# Mutating a minibinder against the phosphocarrier protein HPr

The binder covers a mostly helical surface of HPr, a phosphocarrier protein from Mycoplasmatota, where exposed hydrophobic side chains lie beside polar and charged ones.

Target sequence: MIREEFVITYPHGLHARPATMLVGKAAQFDSVIELEFNKRTVNLKSIMGVLSLGVPENSPFIVKIEGIDEQSAMAAIRVVVTEINQLPTFYSAH

Starting binder sequence: DDDDDEEAKKILEKILSFVMLFVLKVEKEGDIDAIKGMIKFLKRKAKKSKNKRERRIIKKMIKTMRFLYRLMKEKEDVDPVYDLLEELLFEVKQ

The predicted pose of the binder on its target:
Amino acid sequence: MIREEFVITYPHGLHARPATMLVGKAAQFDSVIELEFNKRTVNLKSIMGVLSLGVPENSPFIVKIEGIDEQSAMAAIRVVVTEINQLPTFYSAH
Amino acid sequence: DDDDDEEAKKILEKILSFVMLFVLKVEKEGDIDAIKGMIKFLKRKAKKSKNKRERRIIKKMIKTMRFLYRLMKEKEDVDPVYDLLEELLFEVKQ
């Protein structure tokens, strides 16, 4: 099992589009992938789960990955978080 | 009636999750014609549904897919589509 801390700097954090991007990436891997925020843990492959946490912008959360492809999965999560944080901030999803 | 609504919530959550991931895929691949297939799928689900709330929400998804089609055809930002689908997920969760 590996774990790493992330921050979403995109306005409103892990709402609709960022959450979908993160979940869509996580779903490509066989490993069990979980997101932890405020002592709650959800399946990172569940859009409803991720949205239910309400992770705000600039608030650290933890991704925990365990499985045969856990290293590749974490590398992909780093890439998609970077992509989310580089989305145009002028037009934020509310 | 309460049990029917609870089952409708589970069905709607699955459909909405599928639709949100579909939007991400269509946006990435640029396959606008796939949206017509999604609309046909949603119309079938609405016709088979015996629950009024379920039908109402699915019809909103269809409207959202038509909006997606217009935005992509005009090469506009599709971010508002994700927001509309999140609003529907929140409505279903209640």

On the target, one stretch of this surface runs from His15 through Ala16, Arg17 and Thr20 to Gly24, and another holds Ile47, Met48, Leu51 and Ser52. The 94-residue binder faces them with its helices 1 and 4. Every structure and outcome here comes from a prediction model, and no binding has been measured.

Each design is compared with the parent sequence, the best one up to that point. All mutations are in the binder, and residues with three-letter names belong to the target unless marked as the binder's.

## Design 1: methionine 20 to leucine, tyrosine 82 to tryptophan

This pair is predicted to improve binding, and the design becomes the parent sequence. On helix 1, leucine 20 keeps methionine's contact with Ile47 but leaves Ala16. On helix 4, tryptophan lies against Ala16, Arg17 and Thr20 as tyrosine did, and its larger ring may cover them better.

The pose also shifts: the binder's Leu16 reaches Met48 and its Leu89 reaches Leu51, while its Asp77 loses a salt bridge to Arg17. Neither mutation can be credited alone.

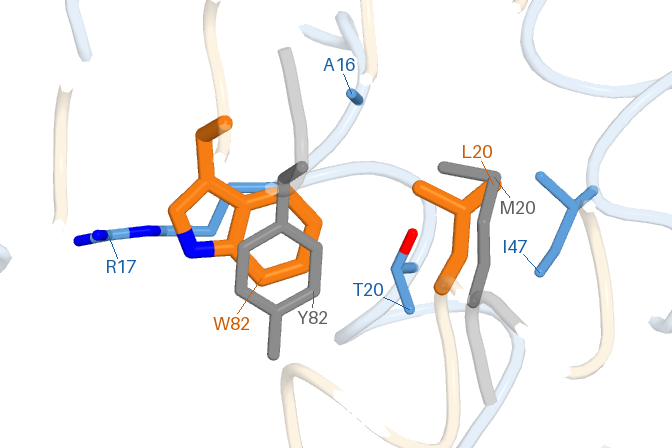
Tyrosine 82 to tryptophan and methionine 20 to leucine beside Ala16, Arg17, Thr20 and Ile47, with old side chains gray, new ones orange and target residues blue. Here and below, any dashes link polar atoms that lie close in one sampled model; the description keeps to bonds found in a majority of the models.

## Design 2: isoleucine 15 to leucine, leucine 21 to phenylalanine

Predicted affinity falls. Position 15 makes no lasting contact with either side chain. Phenylalanine 21 keeps leucine's contacts with Thr20 and Ile47 and extends to Val23 and Gly24. However, the binder's Leu20 comes off Ile47 and its Glu86 loses a hydrogen bond to His15, so the ring may fit at its neighbors' expense.

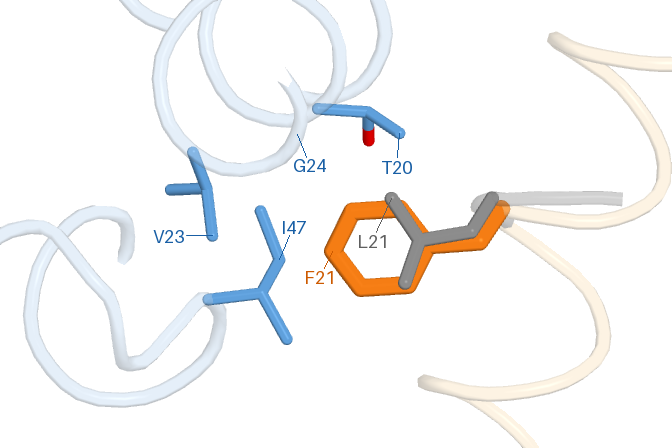
Leucine 21 to phenylalanine, with Thr20, Val23, Gly24 and Ile47.

## Design 3: leucine 21 to phenylalanine, lysine 93 to leucine

The design ranks worse than the parent sequence. The ring at 21 adds Val23, and the same contacts disappear at binder positions 20 and 86. Near the end of helix 4, lysine 93 only brushes Leu51 and Ser52, and leucine only brushes Met48, apparently offering little compensation.

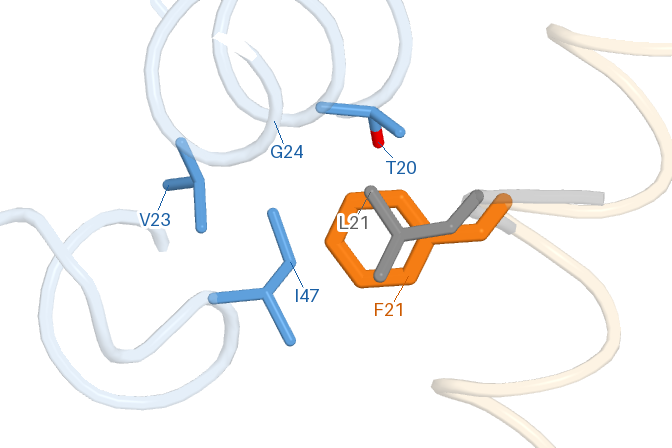
Leucine 21 to phenylalanine among Thr20, Val23, Gly24 and Ile47.

## Design 4: lysine 14 to arginine, phenylalanine 90 to methionine

Predicted affinity stays about the same, and the parent sequence is kept. Neither position holds a contact with the target before or after. One mutation preserves positive charge and the other hydrophobic character, so the interface probably changes little.

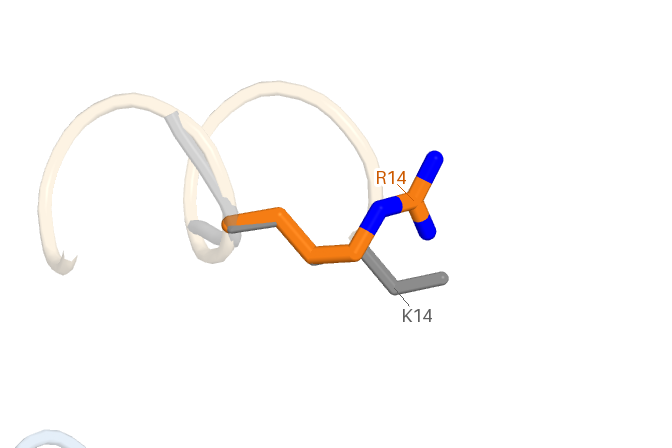
Lysine 14 to arginine, with no target residue near enough to draw.

## Design 5: leucine 16 to phenylalanine, leucine 20 to valine, glutamate 27 to glutamine

These helix 1 mutations are predicted to impair binding. Phenylalanine 16 only grazes Met48, where leucine packed. Valine 20 retains Ile47 and adds Thr20. Glutamine 27 lacks glutamate's charge, so the salt bridge to Arg17 is gone. The weakened contacts at 16 and 27 are both plausible causes.

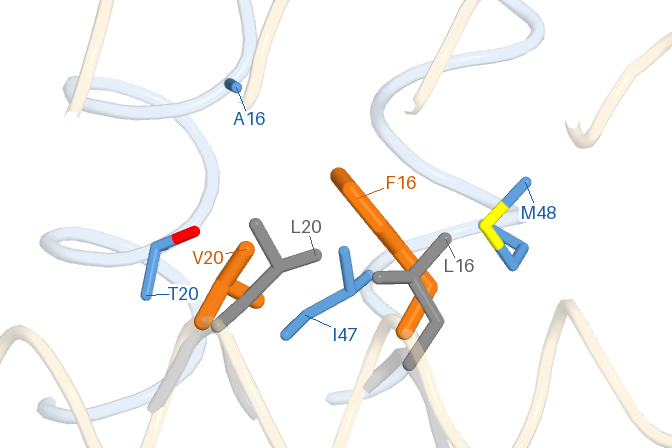
Leucine 20 to valine and leucine 16 to phenylalanine, with Ala16, Thr20, Ile47 and Met48.

## Design 6: glutamate 13 to valine, leucine 20 to methionine, leucine 24 to isoleucine

Predicted affinity drops sharply. Valine 13 still touches Met48, and isoleucine 24 still touches Thr20 and Met21. Methionine 20 moves from Ile47 to Thr20, while the binder's Leu16 and Leu21 lose Met48 and Ile47, respectively. Helix 1 seems to loosen its hold on the hydrophobic patch, and new contacts farther along the binder do not make up for it.

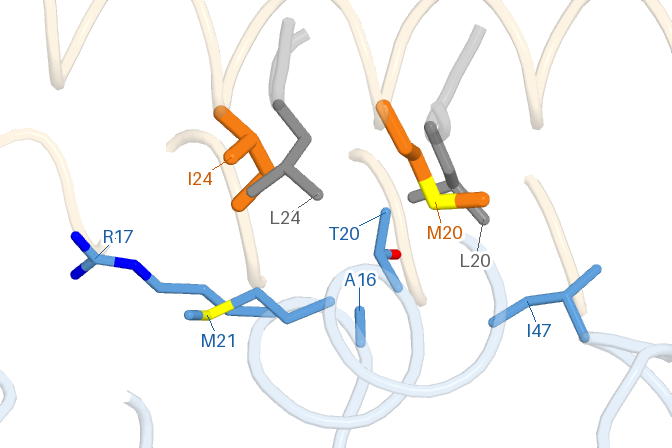
Leucine 24 to isoleucine and leucine 20 to methionine, with Ala16, Arg17, Thr20, Met21 and Ile47.

## Design 7: serine 17 to glycine, leucine 20 to methionine, aspartate 79 to leucine

This design is predicted to bind more weakly. Position 17 has only slight contact either way, though glycine tends to destabilize helices. Methionine 20 keeps Ile47, but the binder's Leu16 and Leu21 again lose their partners on the patch. On helix 4, leucine 79 trades aspartate's salt bridge to Arg17 for packing against Tyr91, which may add to the cost.

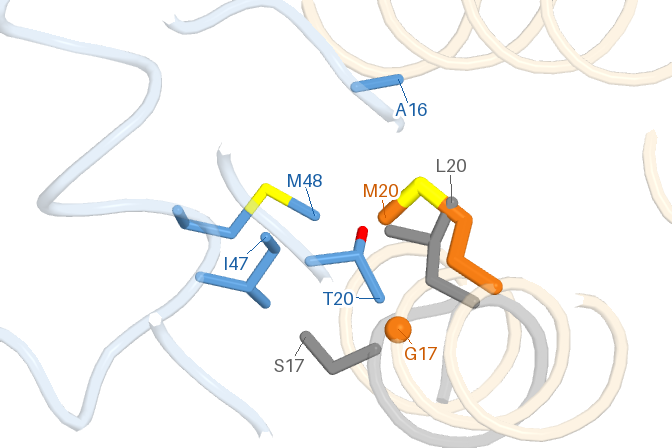
Leucine 20 to methionine and serine 17 to glycine near Ala16, Thr20, Ile47 and Met48.

## Design 8: glutamate 86 to arginine, lysine 93 to methionine

The ranking is essentially unchanged, so neither mutation is kept. Arginine 86 rests against His15 but loses glutamate's hydrogen bonds to that residue and the Ala16 backbone. Methionine 93 settles onto Met48, Leu51 and Ser52, where lysine had little contact. A polar loss and a hydrophobic gain may cancel.

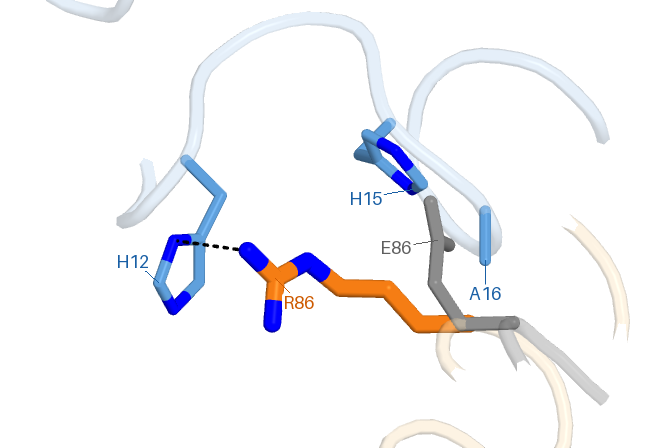
Glutamate 86 to arginine beside His12, His15 and Ala16.

## Design 9: serine 17 to glycine, leucine 20 to isoleucine

The design ranks far worse, and the model cannot place it confidently on the target. In the parent sequence, serine 17 skims Ile47 and Met48, and leucine 20 sits against Ile47. A flexible glycine and a side chain branched close to the backbone could unsettle this turn of helix, but there are no reliable new contacts to check.

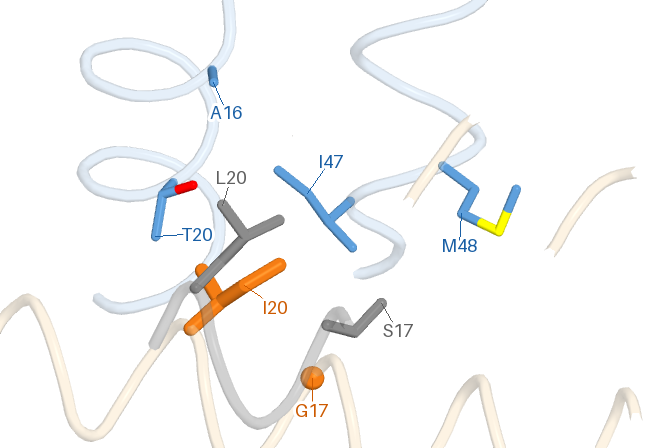
Leucine 20 to isoleucine and serine 17 to glycine, with Ala16, Thr20, Ile47 and Met48.

## Design 10: leucine 21 to phenylalanine, glutamate 86 to glutamine, leucine 89 to alanine

Predicted affinity rises, and all three mutations enter the parent sequence. Phenylalanine 21 spans Thr20, Val23, Gly24 and Ile47. Glutamine 86 gives up the hydrogen bond to His15 but still rests on it and bonds to the Ala16 backbone. Alanine 89 withdraws from leucine's packing on Ala16, Met48 and Leu51.

The same ring appears in two poorer designs, so its value seems to depend on context. A smaller residue at 89 may let the helices settle around it, though the neutral side chain at 86 could also matter.

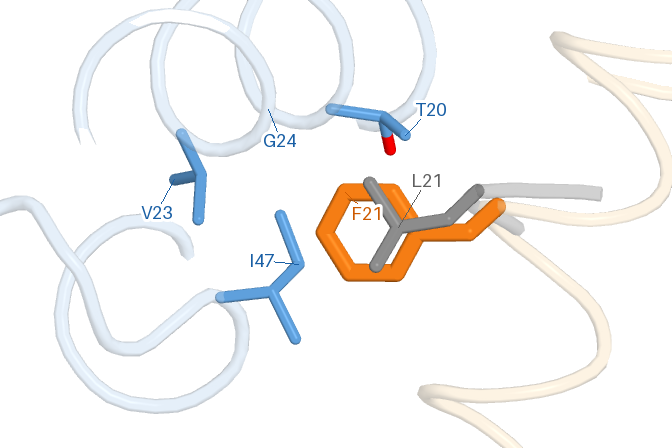
Leucine 21 to phenylalanine against Thr20, Val23, Gly24 and Ile47.

## Design 11: leucine 20 to glycine, glutamate 27 to phenylalanine, aspartate 77 to serine

This combination is predicted to bind far more weakly, and its placement is uncertain. It removes leucine 20's light contacts with Ala16, Thr20, Ile47 and Leu51, the charge that pairs position 27 with Arg17, and the loop aspartate that leans on the target's Phe90. The lost salt bridge and a glycine within helix 1 are both reasonable suspects.

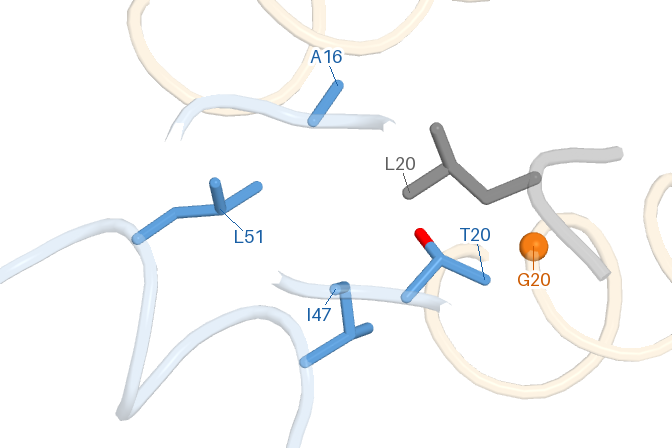
Leucine 20 to glycine, with Ala16, Thr20, Ile47 and Leu51.

## Design 12: isoleucine 15 to leucine, phenylalanine 90 to methionine, lysine 93 to leucine

The design is predicted to bind more tightly and becomes the parent sequence. Position 15 remains out of contact. Methionine 90 reaches Leu51, which phenylalanine did not, and leucine 93 adds Leu51 to the Met48 and Ser52 contacts that lysine makes in the outgoing parent.

Each mutation has appeared earlier without a gain. Together, and with alanine now at 89, they may let helix 4 close over the hydrophobic patch.

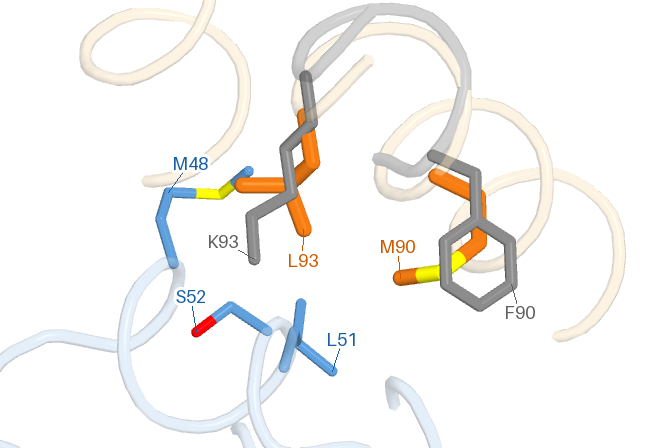
Lysine 93 to leucine and phenylalanine 90 to methionine beside Met48, Leu51 and Ser52.

## Design 13: tryptophan 82 to tyrosine, glutamine 86 to glutamate, leucine 93 to lysine

Restoring these starting residues makes predicted affinity fall steeply. Tyrosine 82 holds Ala16 and Arg17 but loses Thr20. Glutamate 86 keeps the backbone hydrogen bond and adds packing on Ala16 and Leu51, while lysine 93 leaves Leu51 and only skims Met48 and Ser52. The binder's Phe21 also loses Ile47, suggesting that the disturbance spreads to helix 1.

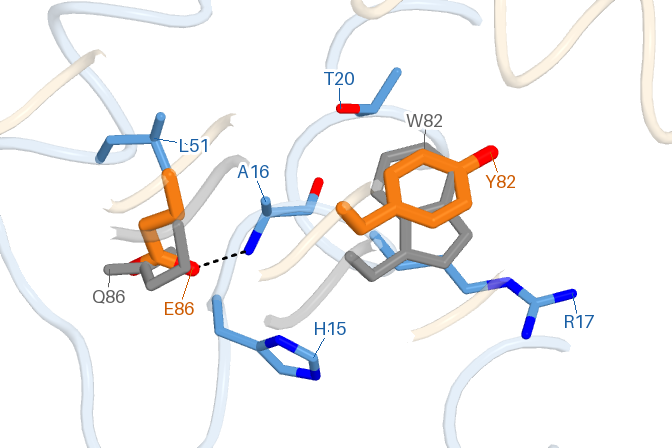
Glutamine 86 to glutamate and tryptophan 82 to tyrosine, with His15, Ala16, Arg17, Thr20 and Leu51.

## Design 14: leucine 20 to methionine, leucine 85 to proline

Predicted affinity decreases. Methionine 20 packs on Ile47 and Leu51 more closely than leucine, and position 85 stays in faint contact with Ala16, so the contacts do not explain the loss. Proline cannot donate a backbone hydrogen bond and may strain helix 4.

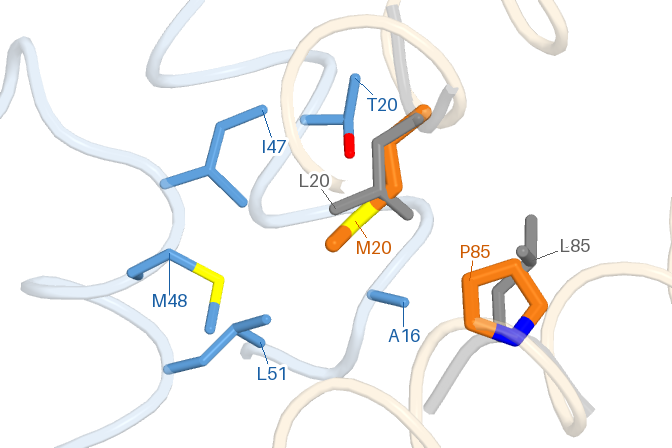
Leucine 20 to methionine and leucine 85 to proline, with Ala16, Thr20, Ile47, Met48 and Leu51.

## Design 15: aspartate 77 to glycine, alanine 89 to isoleucine, leucine 93 to histidine

The result ranks worse. Glycine 77 loses the target's Phe90. Isoleucine 89 gains packing on Ala16 and Leu51, but histidine 93 retains only a trace of leucine's contact with the patch, and the binder's Met90 and Val92 lift off Leu51 and Met48. Bulk at 89 or polarity at 93 could be holding this end of the helix away.

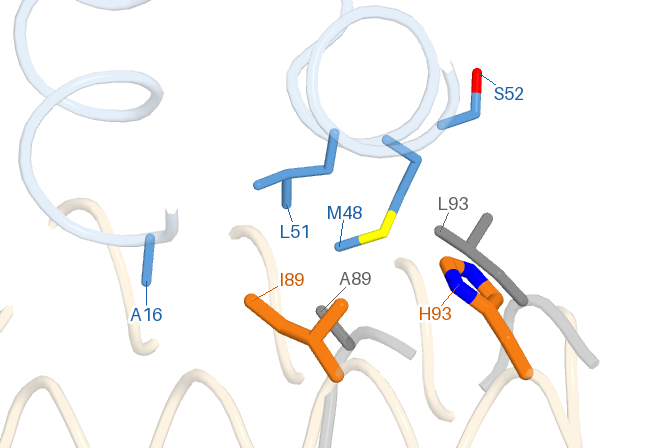
Leucine 93 to histidine and alanine 89 to isoleucine near Ala16, Met48, Leu51 and Ser52.

## Design 16: glutamate 13 to methionine, phenylalanine 22 to valine, phenylalanine 67 to leucine

Predicted binding holds about level, and the parent sequence stays. Methionine 13 lies against Met48 just as glutamate does, while positions 22 and 67 have no stable target contact. The binder's Asp79 loses its touch on the target's Phe90 at little apparent cost.

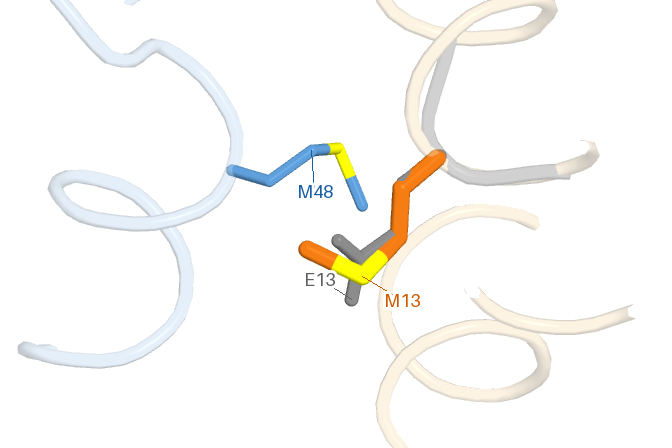
Glutamate 13 to methionine beside Met48.

## Design 17: arginine 53 to lysine, glutamine 86 to glutamate, leucine 93 to lysine

These mutations are predicted to impair binding. Position 53 on helix 3 is out of contact, and glutamate 86 keeps glutamine's partners. Lysine 93 leaves Met48 and Leu51, the binder's Met90 loses Leu51, and its Phe21 loses Ile47.

Design 13 shares the mutations at 86 and 93 but fares much worse, which suggests that keeping tryptophan 82 limits the damage.

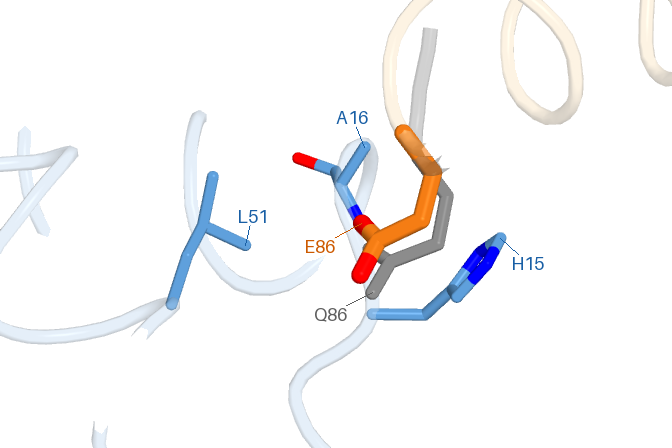
Glutamine 86 to glutamate, with His15, Ala16 and Leu51.

## Design 18: glutamate 13 to methionine, lysine 28 to glutamate, leucine 68 to phenylalanine

The design ranks about even with the parent sequence and is not adopted. Methionine again preserves position 13's contact with Met48. Positions 28 and 68 do not engage the target before or after, which may explain why even a charge reversal has little effect.

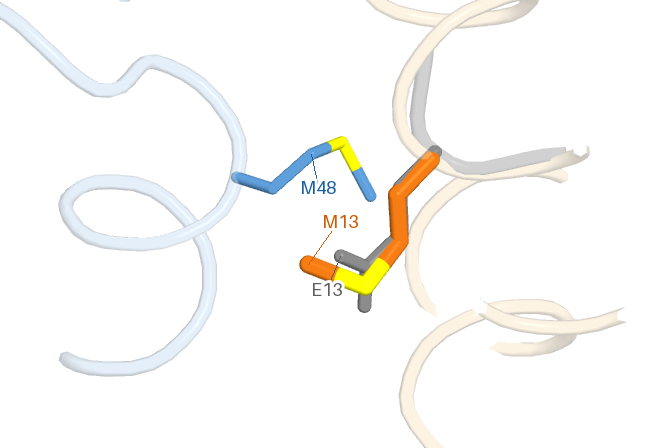
Glutamate 13 to methionine, shown with Met48.

## The final design and what HPr asks of a binder

Design 12 is the best overall. It ranks far better than the start and has a confidently predicted interface. It carries leucine at 15, 20 and 93, phenylalanine at 21, tryptophan at 82, glutamine at 86, alanine at 89 and methionine at 90.

Final binder sequence: DDDDDEEAKKILEKLLSFVLFFVLKVEKEGDIDAIKGMIKFLKRKAKKSKNKRERRIIKKMIKTMRFLYRLMKEKEDVDPVWDLLQELAMEVLQ

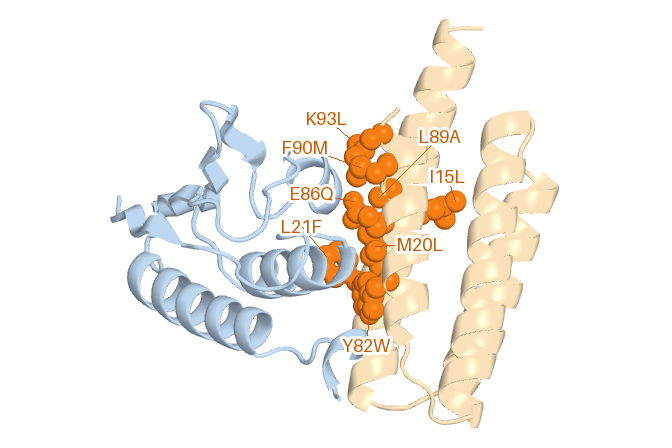
The final complex, with the target pale blue, the binder pale orange and side chains that differ from the start as orange spheres.

Since the mutations come in groups, preferences at single positions are inferences. The predictions favor hydrophobic cover for Ile47, Met48 and Leu51, supplied by the binder's Leu16, Phe21, Met90, Val92 and Leu93. The ring at 21 and leucine at 93 appear in improved designs only alongside alanine 89 and glutamine 86.

On the other stretch, the predictions favor tryptophan 82 across Ala16, Arg17 and Thr20, with leucine 24 on Thr20 and Met21. Acidic side chains at 27 and 79 pair with Arg17, and the one at 79 also hydrogen-bonds to Tyr10. Glutamine 86 provides a polar partner for the Ala16 backbone.

The predictions disfavor designs that remove an acidic partner of Arg17, put glycine or proline into the contacting helices, or return a polar residue to 93. Every design that replaces leucine 20 also ranks lower, although its contacts in the final design are light.